Substitutions in a minibinder against a Bacteroidota STAS domain protein

A tyrosine, the only one in the target sequence, stood out among the many glutamates and aliphatic side chains of this largely helical site. The target was a STAS domain-containing protein from Bacteroidota, possibly a single domain of it, and the binder was an 85-residue minibinder. Every structure and binding outcome here came from computation, not from experiment.

Target sequence: MEVKTDTKEKFTVIRVKTQELSATLAAELARPLEELLKGNIRNVVLNLEAVNSVQEEAAESLVRLQQKFYESGASFVVCELQQSVEDFLDNKNLLELMNATPTESEAGDIVQMEEIERELLDEEE

Starting binder: NSPAGRKKELEESAEKKALSKAAAILKLAKKIYRNPKNYPLLPYLKKRVKKLEKLQKRMKMKPESIKIIKKDIKDIWKLIRKIES

The modelled binder met the target through its first two helices. Each variant was made from the running best, initially the starting binder, and compared with it. All substitutions were in the binder.

Leu10→Ala with Asn38→Ser underperformed badly in silico. Leu10, in helix 1, had rested against the target's Glu60 and Val63, and Asn38, in helix 2, against its Leu120. The variant could not be placed reliably. Shortening both side chains probably cost surface contact, though the loss could not be assigned to either alone.

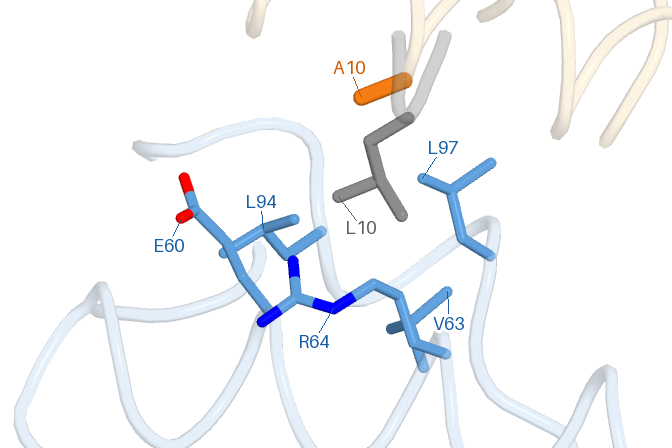
Leu10→Ala laid onto the earlier pose, with the old side chain gray, the new one orange and target Glu60, Val63, Arg64, Leu94 and Leu97 blue. The close-ups each come from a single predicted structure, whose polar contacts are dashed; the discussion ignores those that don't recur across predictions.

Leu28→Phe with Arg58→Lys left predicted binding about the same. In helix 1, phenylalanine kept leucine's contact with target Glu117 and also reached Leu120. In helix 2, lysine preserved the salt bridge to target Asp90 and paired with Glu96 as well. However, binder Lys27 lost its hydrogen bond to the backbone of target Leu121, which may have offset the gains. Neither substitution was kept.

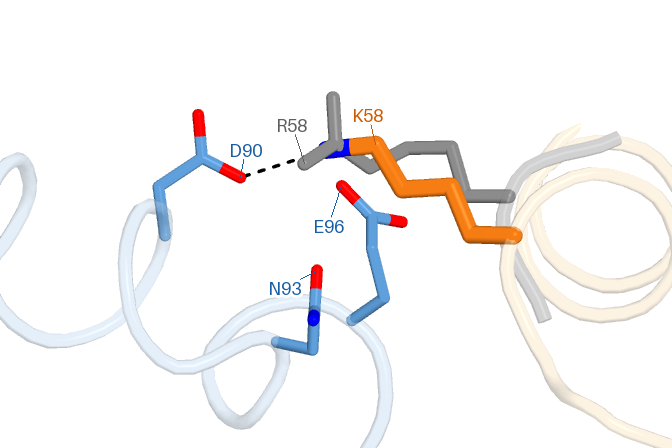
Arg58→Lys beside target Asp90, Asn93 and Glu96.

Asn38→Asp had a negative predicted effect. The asparagine had touched target Leu120, and no dependable pose emerged with aspartate. The two side chains are nearly the same size, so the likely problem was a negative charge next to a leucine in an already acidic stretch of the target.

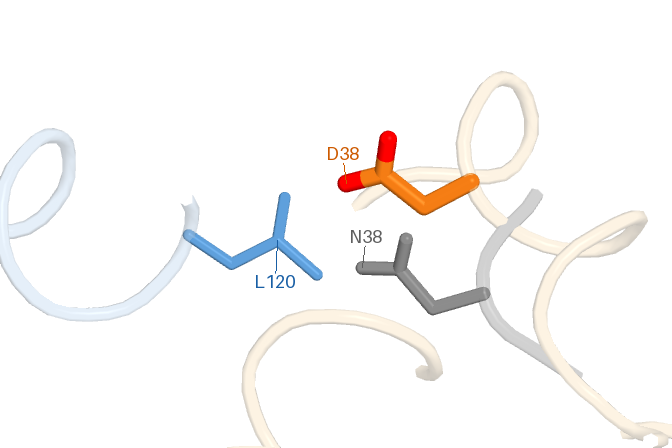
Asn38→Asp near target Leu120.

With Lys31→Arg, predicted binding was weaker. This helix 1 lysine had lain across target Leu120 and Leu121, hydrogen-bonded to the backbones of Leu120 and Glu123, and formed a salt bridge with Glu125. Arginine kept the leucine contacts but gave up the Glu123 bond and paired with Glu124 instead. Binder Lys27 also lost its backbone bond to target Leu121. The broader head of arginine apparently fitted the target's tail less well.

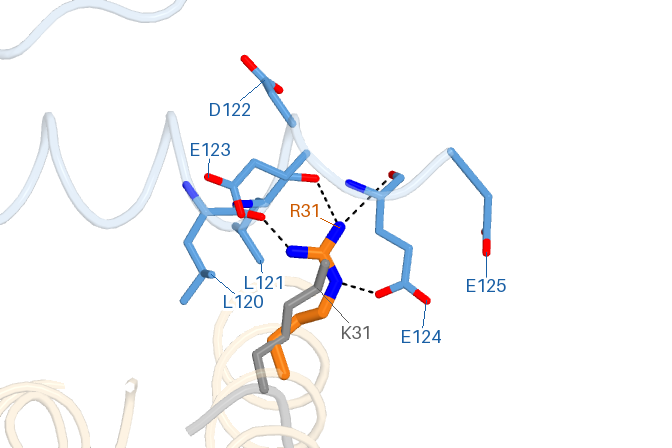
Lys31→Arg along target residues Leu120 through Glu125.

Arg6→His made no appreciable difference in silico and was not retained. Early in helix 1, arginine had formed salt bridges with target Glu57 and Glu60, whereas histidine held no lasting contact. Those bridges seemed to contribute little, as often happens when water competes for charged groups.

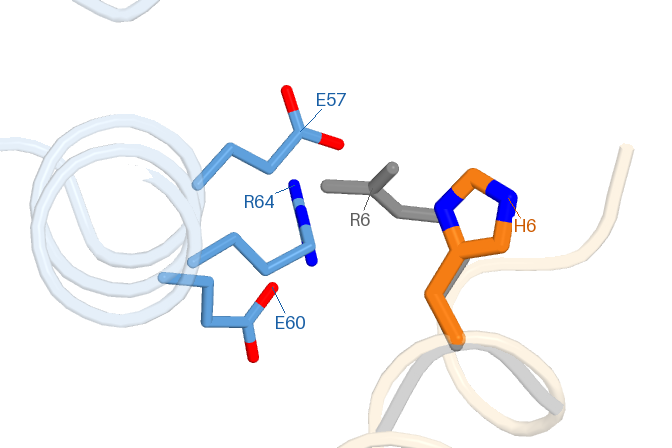
Arg6→His with target Glu57, Glu60 and Arg64.

Ser20→Trp with Lys47→Leu made the design less likely to bind, by the model. Ser20 in helix 1 had only grazed target Tyr70, while Lys47 in helix 2 had leaned on target Ile110. The variant's placement was uncertain. Crowding by tryptophan and the loss of a positive charge near an acidic surface were both plausible causes.

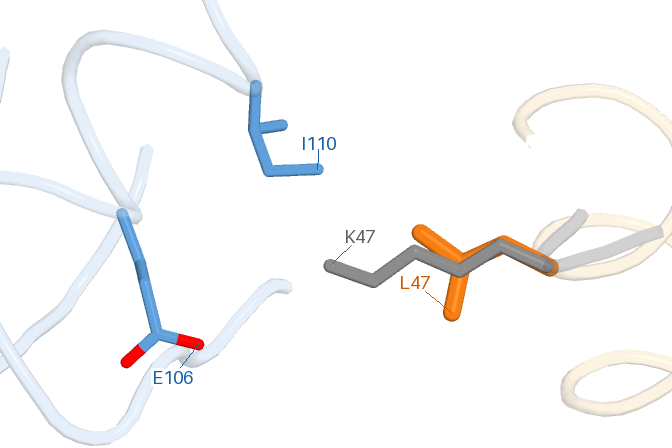
Lys47→Leu near target Glu106 and Ile110.

Leu10→Met outperformed the starting binder in silico and became the running best. Methionine retained the contacts with target Glu60 and Val63 and extended to Arg64. Its longer, flexible, nonpolar chain probably followed this surface more closely than branched leucine could.

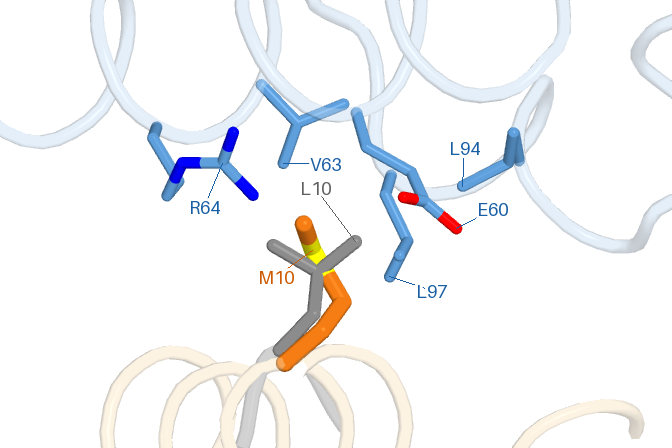
Leu10→Met among target Glu60, Val63, Arg64, Leu94 and Leu97.

Arg34→Lys weakened predicted binding. Either residue at this helix 1 position formed a salt bridge with target Glu125, so the contacts did not explain the difference.

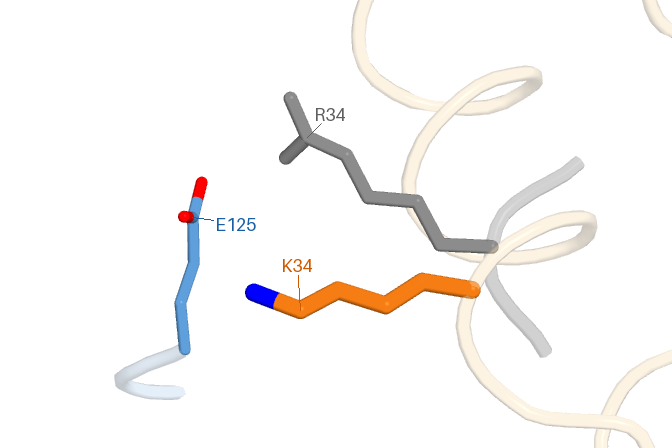
Arg34→Lys beside target Glu125.

For Met10→Glu, the predicted effect was strongly negative. Methionine had nestled against target Glu60, Val63 and Arg64, but glutamate yielded no trustworthy pose. A carboxylate there would presumably have had to shed water beside the valine while being repelled by Glu60.

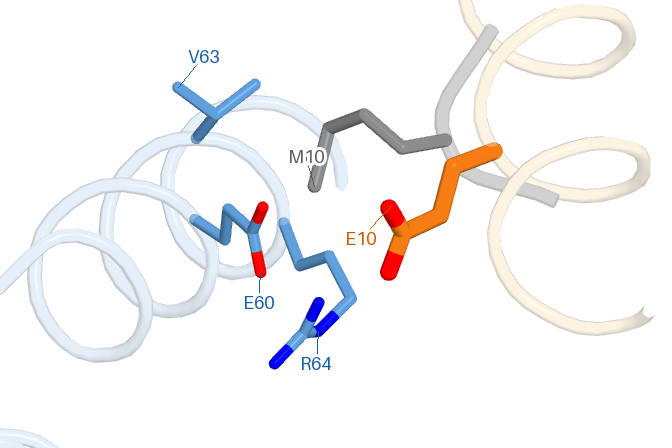
Met10→Glu laid onto the earlier pose, with target Glu60, Val63 and Arg64.

Tyr44→Trp made predicted binding much stronger and joined Met10 in the running best. The helix 2 tyrosine had lain against target Met113 and Glu117 and hydrogen-bonded to the latter. Tryptophan maintained a hydrogen bond to Glu117 while covering Met113 and Glu114. Elsewhere, binder Met10 reached target Leu97, and binder Lys51 gained a hydrogen bond to target Asn99. The larger ring, which can still donate a hydrogen bond, may have improved the seating of the whole binder.

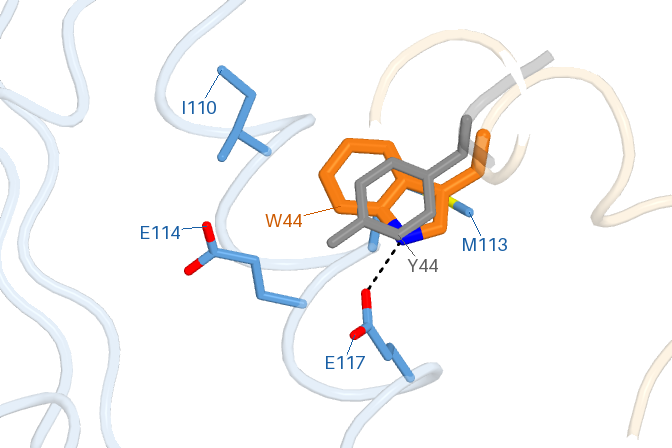
Tyr44→Trp with target Ile110, Met113, Glu114 and Glu117.

Arg48→Glu left the design far less likely to bind, by the model. One turn along helix 2 from Trp44, arginine had formed a salt bridge with target Glu117. After the charge reversal, the binder had no reliable position on the target, probably because an attraction had become a repulsion.

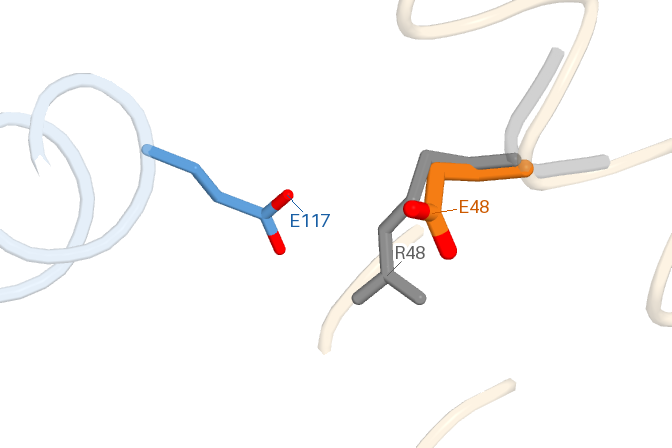
Arg48→Glu overlaid on the earlier pose, beside target Glu117.

Lys7→His with Ile32→Lys underperformed by a wide margin in silico. Both original helix 1 residues had been peripheral, with Lys7 brushing target Glu56 and Lys92, and Ile32 brushing target Leu120. Such faint contacts did not account for the result, and the variant gave no credible pose to inspect. Isoleucine might have been supporting the binder's own fold.

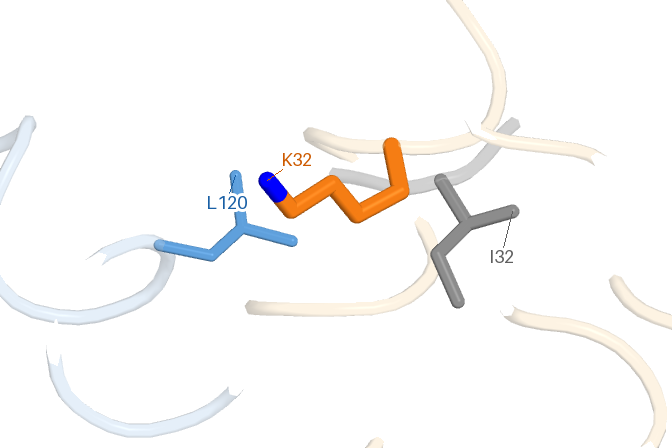
Ile32→Lys laid onto the earlier pose, near target Leu120.

Arg6→Gly with Leu41→Ala had a large negative predicted effect. Arg6 had paired with target Glu60, and Leu41 in helix 2 had pressed against target Ile116. The new complex could not be modelled with confidence. The earlier tolerance of His6 cast suspicion on the shortened leucine, although glycine could also have destabilized helix 1.

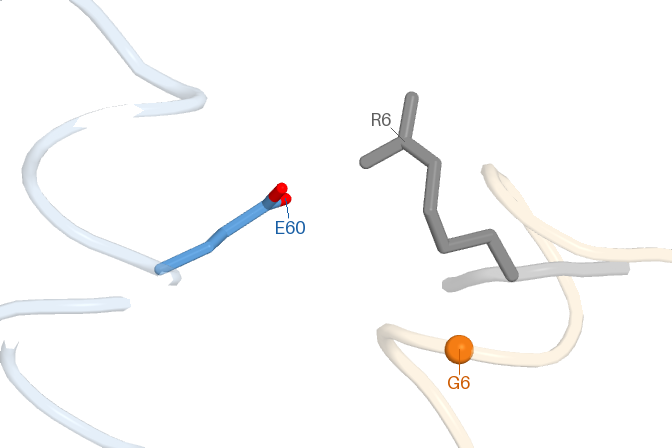
Arg6→Gly near target Glu60.

With Lys31→Trp and Lys51→Tyr, predicted binding was much weaker. In the running best, Lys31 had contacted target Leu120 and Leu121, bonded to the Leu120 backbone and paired with Glu124. Lys51 in helix 2 had hydrogen-bonded to target Asn99. No convincing pose remained, perhaps because bulky neutral rings could not replace flexible, positive side chains.

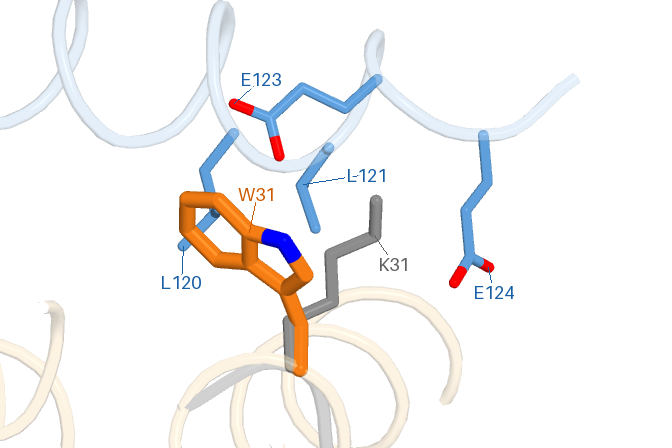
Lys31→Trp overlaid on the earlier pose, with target Leu120, Leu121, Glu123 and Glu124.

Lys8→Glu with Arg34→Lys greatly underperformed the running best in silico. Neither helix 1 position touched the target consistently before or after, yet the binder adopted a different pose. Direct contacts offered no explanation, though reduced positive charge may have mattered against this acidic target.

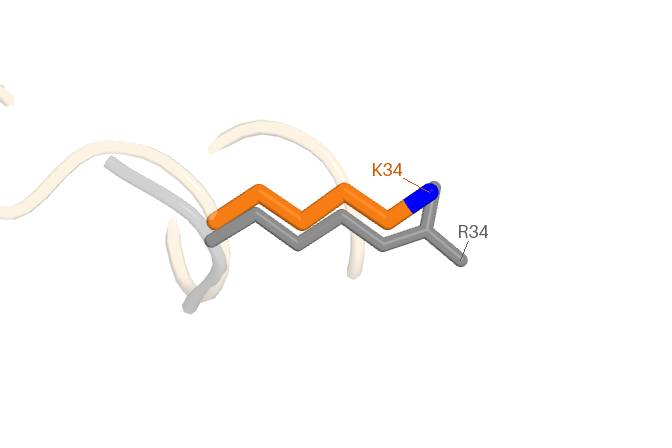
Arg34→Lys with the old binder laid onto the new pose and no target residue close enough to draw.

Met10→Gly with Leu41→His made binding far less likely, by the model. Methionine had covered target Glu60, Val63 and Leu97, and leucine had met target Ile116. The variant lacked a well-defined pose. Losing nonpolar contact on both helices was a reasonable explanation, but the share due to each substitution was unknown.

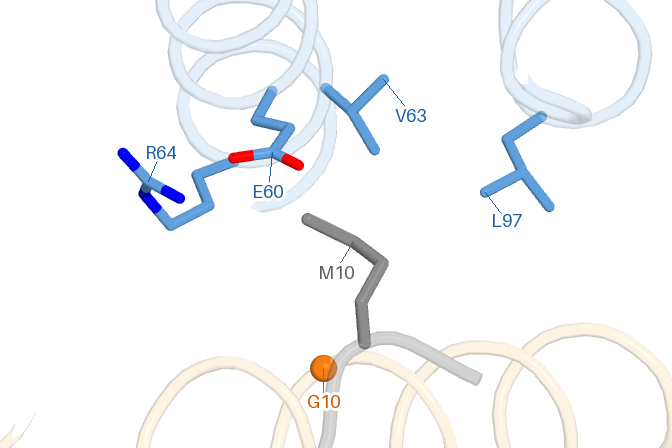
Met10→Gly laid onto the earlier pose, with target Glu60, Val63, Arg64 and Leu97.

Lys17→Arg with Lys47→Tyr had a positive predicted effect, and both were carried forward. In helix 1, lysine had simply touched target Gln67, whereas arginine also hydrogen-bonded to it. Position 47 only skimmed target Ile110 with either residue. Binder Lys31 gained contact with target Glu125, while binder Lys51 lost its bond to target Asn99. The new hydrogen bond may have helped, but neither substitution was tested alone.

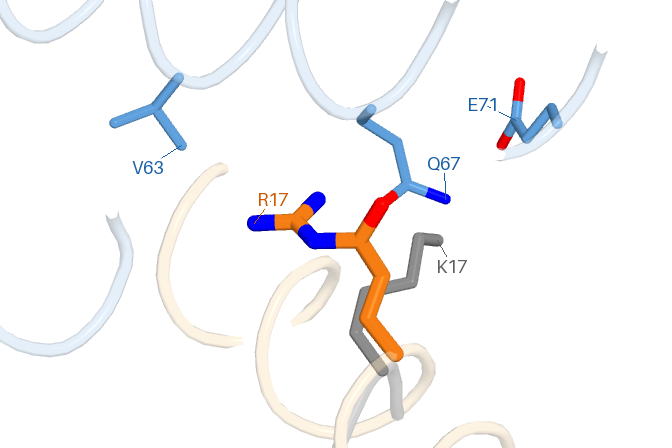
Lys17→Arg with target Val63, Gln67 and Glu71.

Ser13→Ile with Lys21→Asp strengthened predicted binding, and the pair entered the running best. Neither helix 1 position had previously held a stable contact. Isoleucine now settled against target Val63 and Gln67, and aspartate hydrogen-bonded to target Tyr70. Binder Arg6 gained packing against target Glu57 and Glu60, as did binder Glu9 against target Arg64. In exchange, binder Arg17 left target Gln67, and binder Lys31 lost its packing against target Glu125. The wider nonpolar patch, the bond to tyrosine or both could have outweighed those losses.

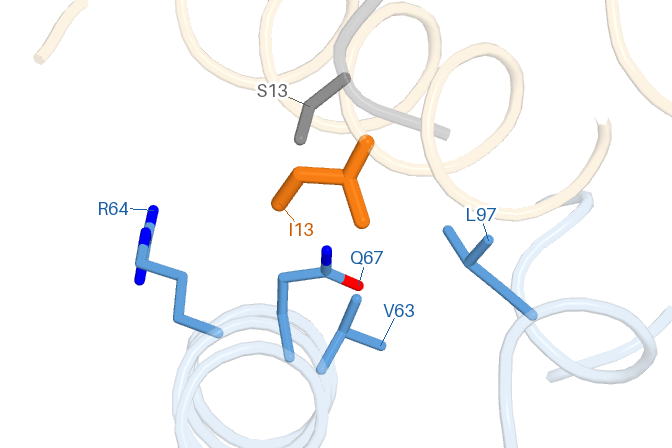
Ser13→Ile among target Val63, Arg64, Gln67 and Leu97.

That variant was the best overall and far outperformed the start in silico, with a confidently predicted interface. It carried Leu10→Met, Ser13→Ile, Lys17→Arg, Lys21→Asp, Tyr44→Trp and Lys47→Tyr.

Final binder: NSPAGRKKEMEEIAEKRALSDAAAILKLAKKIYRNPKNYPLLPWLKYRVKKLEKLQKRMKMKPESIKIIKKDIKDIWKLIRKIES

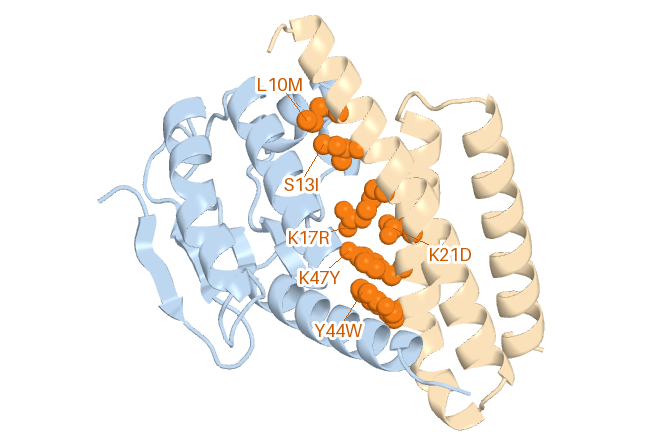
The final complex, with the target pale blue, the binder pale orange and side chains that differ from the start as orange spheres.

Taken together, the predictions favored a binder anchored on both helices. On helix 1, they preferred a long nonpolar side chain at position 10, with methionine the best tried, against target Val63 and Leu97. On helix 2, they preferred tryptophan at 44 over target Met113 and arginine at 48, both engaging target Glu117. Ile13 with Asp21, and Arg17 with Tyr47, were supported only as pairs. Near the target's tail, the model favored keeping binder Lys31, Arg34 and a neutral Asn38, and probably Leu41 against target Ile116, while the salt bridges of binder Arg6 appeared dispensable.

The predictions argued against acidic residues at binder positions 10, 38 and 48 and, from paired substitutions only, against shrinking the nonpolar residues at 10 and 41. They also discouraged treating lysine and arginine as interchangeable at 31 and 34, where preserving the charge was not enough.